The target was the gliding motility lipoprotein GldH from Bacteroidota.

Target sequence: MKHRLGLLVLLLSVWLTACDTNTVYSEYEDIEDGKWFVNHAPAFTFRIEDANQRYNVYYNLRNALSYPYYNLYLTRYLSDSSGRVIESRLDELILMDPKTGEPRGDGLGDIFDHKVLIKPNYQFPKPGQYTIRIKQYMRQNPLPDVLSVGISVEKAGK

Starting minibinder sequence: SLEELKERAERVKEKLEEFLEEEGFDDWELEVQPSEDRDGNPTPGYEIKLTITGDDDEELDAVIEEVGKYGSFSLEDEQTIYLFINDLFQ

Predicted starting complex, target first:
């Protein structure tokens, strides 16, 4: 009946599973041959389920070491699910220290990754599908040595 | 210079007023104001704040299209458009 050895306390802590990442969306688009033409506007479509939640929105960017500028001008267009553009912005990303030429971002070999916060603690107007289009605005066509561009959307703190 | 940016902002405001009047839109306000960051601190440049108090989606879409010809903008609360006039755009 009892006994037993009941001193067996099953202390199997269920490890983990909880992924502690708040990532809603994270994608890159490769820029063919590292040649980014002015008429090429990569588009990133994601869904917001909770419009009471705040989000951090980032550019994702990879550049080659041979990228010839210290900065990168990008225009972005945020559209809601009806297709209405609700925001159009020009951003400047600093990819290298302008005085020393030292790359910023996370480098491995000749490739540097950047994750650049562009909308901190943003509250989307409604739940639904949103699209961000990105165009290069460096006034060089094509712009060389940008290898990929993308968007990350993460839940921010409440 | 800030004075040149202010003059440009005022000229763009005049063009937007002409558009709004020519299209027959009744319920709007326009003002030029100095730029600020999220914390309310001044930044170089000017903003044109356009408030549309009607709820006509067709009117709003037409205004967004016109504003977008002049530069970067943001639509807030579905009735307020901020058009940014700064050196980065030119």

All structures and binding changes here were computed by a model, and none was measured.

## Trial 1: L60E

As I read the prediction, L60E was a large loss for binding. In the binder's second helix, L60 had rested against target R84, and with glutamate there the model found no reliable bound arrangement. An acid beside an arginine can look attractive, but leucine's nonpolar contact probably mattered more. The starting design remained the current lead.

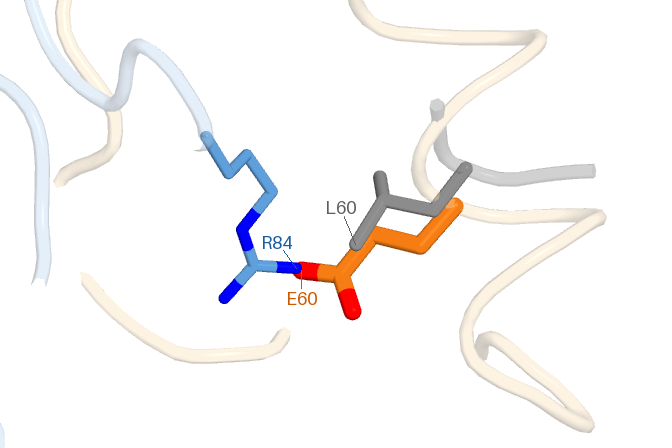
L60E is shown near target R84, with the old side chain gray, the new one orange and the target residue blue. Dashes in these pictures mark polar contacts in a single prediction; the text counts only contacts that most of the models share.

## Trial 2: G40I

What G40I did, basically, was boost predicted binding. The loop glycine had made no lasting target contact, whereas isoleucine lay against target L117. Binder D39 also gained a salt bridge to target R89, and binder N41 a hydrogen bond to the backbone of target E92. A hydrophobic anchor may have settled the whole loop. G40I was carried forward.

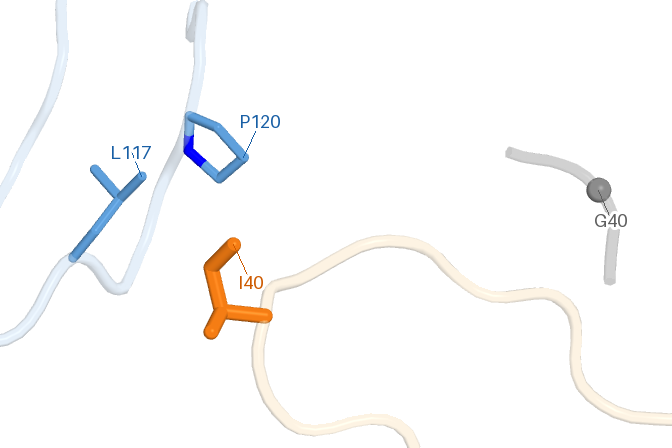
G40I is shown with target L117 and P120, with the old binder overlaid on the new pose.

## Trial 3: P42N

The affinity forecast for P42N was a large improvement over the current lead. Neither residue at this loop position touched the target consistently, and binder F73 lost its contact with target V85, so the contacts did not explain the gain. Removing proline's backbone constraint may have helped the loop. P42N joined G40I in the current lead.

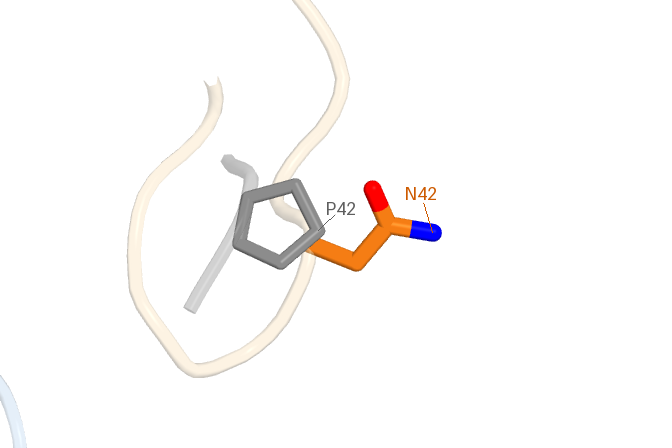
P42N is shown with no target residue near enough to draw.

## Trial 4: D39S

The D39S variant was predicted to lose much of its affinity for the target. In the current lead, loop residue D39 only grazed target R89. Serine sat against target I118 instead, while binder I40 picked up target V116 and binder E78 picked up target P125. These added contacts did not account for the loss, and the mutation was dropped.

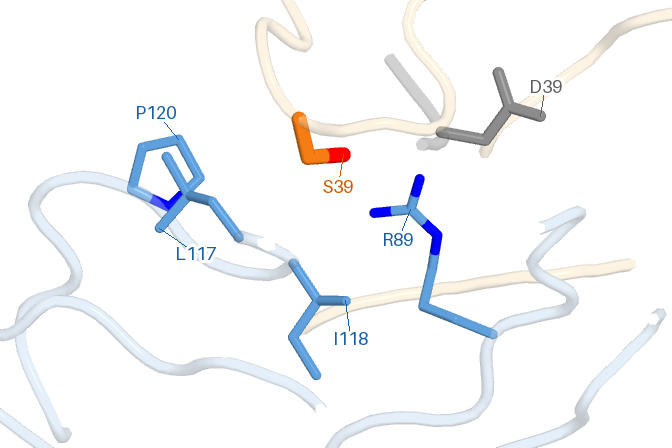
D39S is shown with target R89, L117, I118 and P120, with the old binder overlaid on the new pose.

## Trial 5: D39Q

According to the model, D39Q likely made the binder far looser than the current lead. Where aspartate had brushed target R89, glutamine brushed target R76, R89 and I118. Binder I40 again met target V116, and binder F89 lost contact with target R139. Both replacements may have shifted the loop unfavorably. D39Q was discarded.

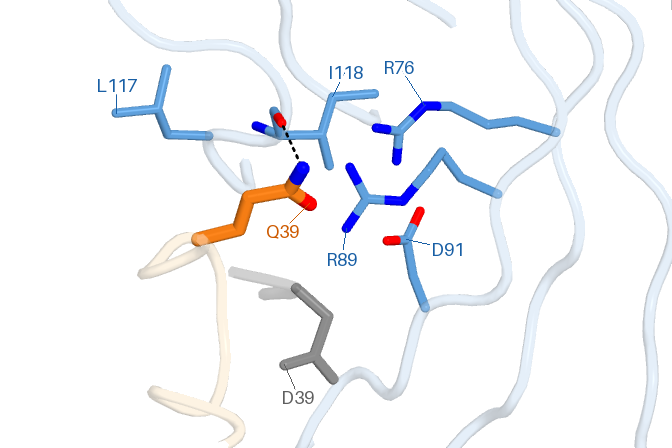
D39Q is shown with target R76, R89 and I118, with the old binder overlaid on the new pose.

## Trial 6: F73V

To my eye, F73V was a heavy loss for predicted binding. F73, in the binder's third strand, had contacted target E87 and S88 and paired backbone to backbone with S88. The valine variant could not be placed confidently on the target. Valine suits strands, but it may have been too small to support this pairing. F73 stayed.

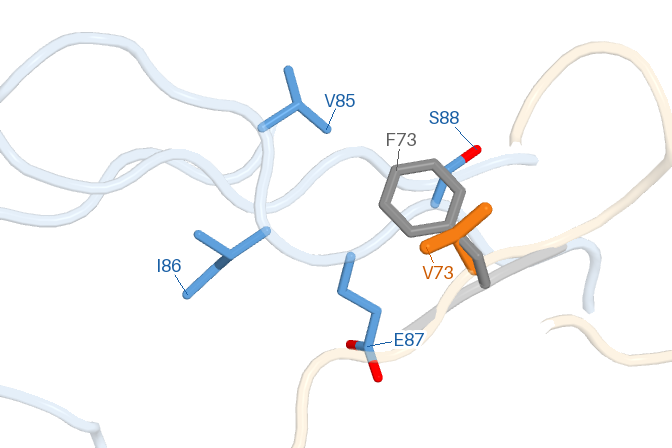
F73V is shown with target V85, I86, E87 and S88, with the variant overlaid on the earlier pose.

## Trial 7: N41D

In essence, N41D sharply reduced modelled binding. The binder's loop asparagine had hydrogen-bonded to the backbone of target E92. Aspartate lacks the amide donor and put a negative charge beside that glutamate, a plausible source of repulsion. Binder F89 also came away from target Y73 and R139. The current lead was unchanged.

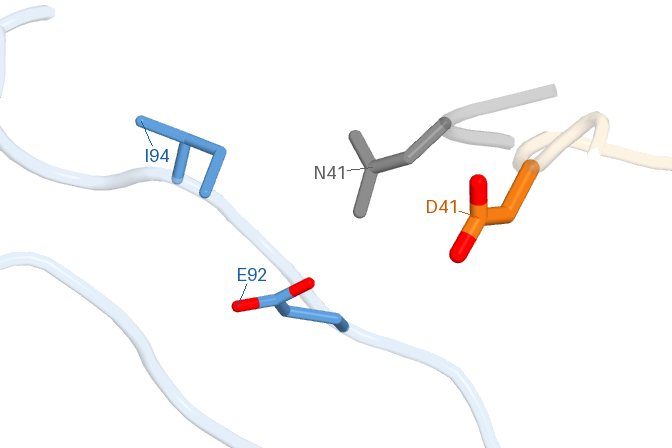
N41D is shown beside target E92 and I94.

## Trial 8: N41Q

For N41Q, the computed affinity marked a decline from the current lead. Glutamine preserved the hydrogen bond to the backbone of target E92 and also leaned on that residue, but binder D37 lost its salt bridge to target R89. Accommodating the longer amide may have displaced the loop. N41 was retained.

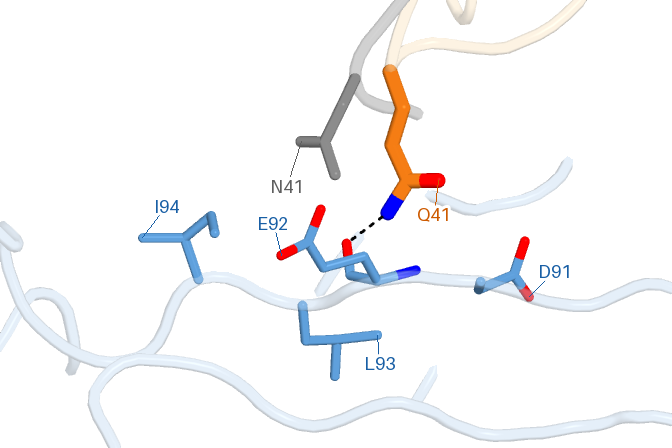
N41Q is shown with target D91, E92, L93 and I94.

## Trial 9: F84Y

The F84Y variant was expected to keep roughly the affinity of the current lead. Either ring, projecting from the binder's fourth strand, lay against target R89. Aromatic faces suit arginine's flat, charged end, and the extra hydroxyl apparently added little. The mutation was not adopted.

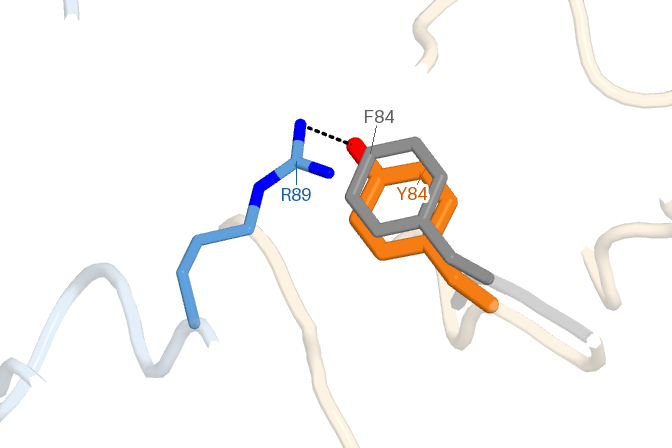
F84Y is shown next to target R89.

## Trial 10: L88R

L88R likely made for a looser binder than the current lead, by the model's estimate. The loop leucine had nestled against target L90, whereas arginine formed a salt bridge with target E92. Binder F89 also lost contact with target R139. The new charge pair seemingly could not repay the lost packing, and L88 stayed.

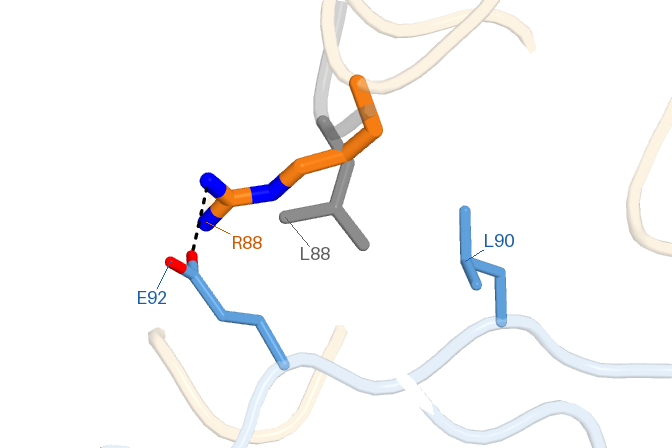
L88R is shown with target L90 and E92.

## Trial 11: D39G

The way I saw it, D39G was a gain for predicted binding. Like aspartate, glycine only skimmed target R89. However, binder D37 gained a backbone hydrogen bond to that arginine and binder N41 settled against target E92, although binder S74 lost a hydrogen bond to target E87. Glycine may have allowed a loop shape less accessible to aspartate, serine or glutamine. D39G joined G40I and P42N in the current lead.

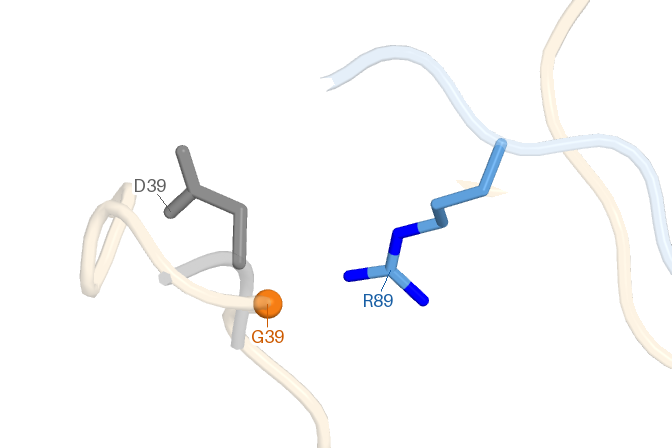
D39G is shown near target R89.

## Trial 12: L75W

What L75W did, simply put, was cut computed binding steeply. L75, in the binder's third strand, had both packed against target I86 and paired with its backbone. Tryptophan kept these interactions and also reached target R84, so the contacts alone did not explain the loss. Its bulk may have crowded the site. L75 was kept.

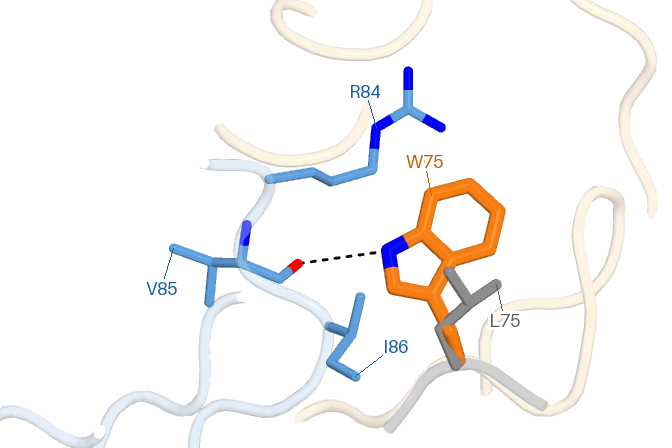
L75W is shown with target R84, V85 and I86.

## Trial 13: D57T

The affinity prediction for D57T showed no real departure from the current lead. D57, in the binder's second helix, had formed a salt bridge with target R84, which threonine scarcely reached. That bridge appeared dispensable, perhaps because binder D61 also paired with the same arginine. The mutation was not carried forward.

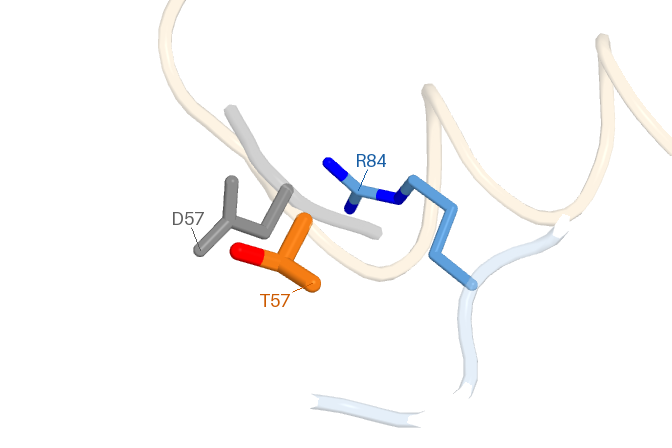
D57T is shown beside target R84.

## Trial 14: F73I

The F73I variant was predicted to lose a great deal of affinity. In the current lead, strand residue F73 lay against target V85 and S88 and paired with the S88 backbone. Isoleucine, like valine, yielded no trustworthy complex. This suggested that the site needed phenylalanine's size or flat shape as well as its hydrophobicity. F73 stayed again.

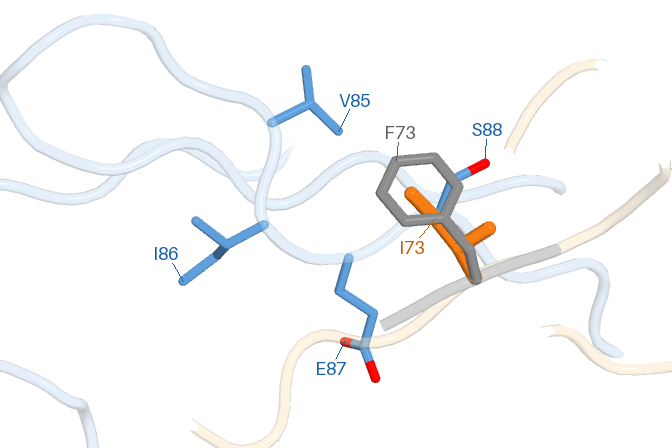
F73I is shown with target V85, I86, E87 and S88, with the variant overlaid on the earlier pose.

## Trial 15: I40H

In the model, I40H likely left the binder neither tighter nor looser than the current lead. Loop residue I40 by then rested on target D91 and I118. Histidine kept those contacts and added hydrogen bonds to the backbones of target E92 and L117, while binder L88 reached target D91. The cost of stripping water from a polar ring may have offset these gains. I40 was retained.

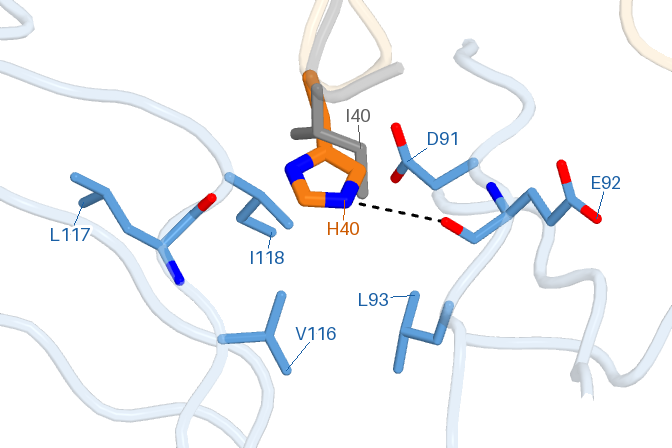
I40H is shown with target D91, E92, L117 and I118.

## The final design

The best design carried D39G, G40I and P42N, and was predicted to bind far better than the start, with a confidently modelled interface.

Final sequence: SLEELKERAERVKEKLEEFLEEEGFDDWELEVQPSEDRGINNTPGYEIKLTITGDDDEELDAVIEEVGKYGSFSLEDEQTIYLFINDLFQ

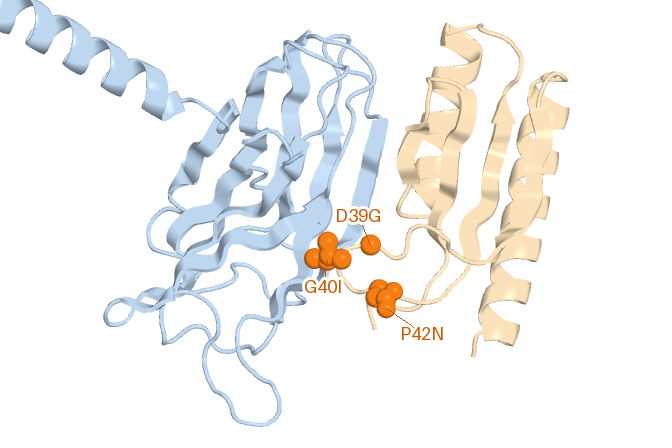
The whole final complex is shown with the target pale blue, the binder pale orange and the side chains changed from the start as orange spheres.

## What the predictions favored

The predictions favored a binder strand paired with the backbone of target I86 and S88, carrying phenylalanine at binder position 73 and leucine at 75. Smaller branched residues at 73 and tryptophan at 75 were costly.

Around target R84, they preferred nonpolar leucine to glutamate at binder position 60, with binder D61 and I64 alongside, while the charge at 57 was optional. Target R89 accepted either phenylalanine or tyrosine at binder position 84. Near target L90, leucine served better than arginine at binder position 88, next to the aromatic contacts of binder F89.

All the predicted gains came from one binder loop. It did best with glycine at 39, isoleucine or histidine at 40 against target D91 and I118, asparagine at 41 for the backbone of target E92, and asparagine in place of proline at 42. The choices to avoid there were serine or glutamine at 39, and an acid or a longer amide at 41.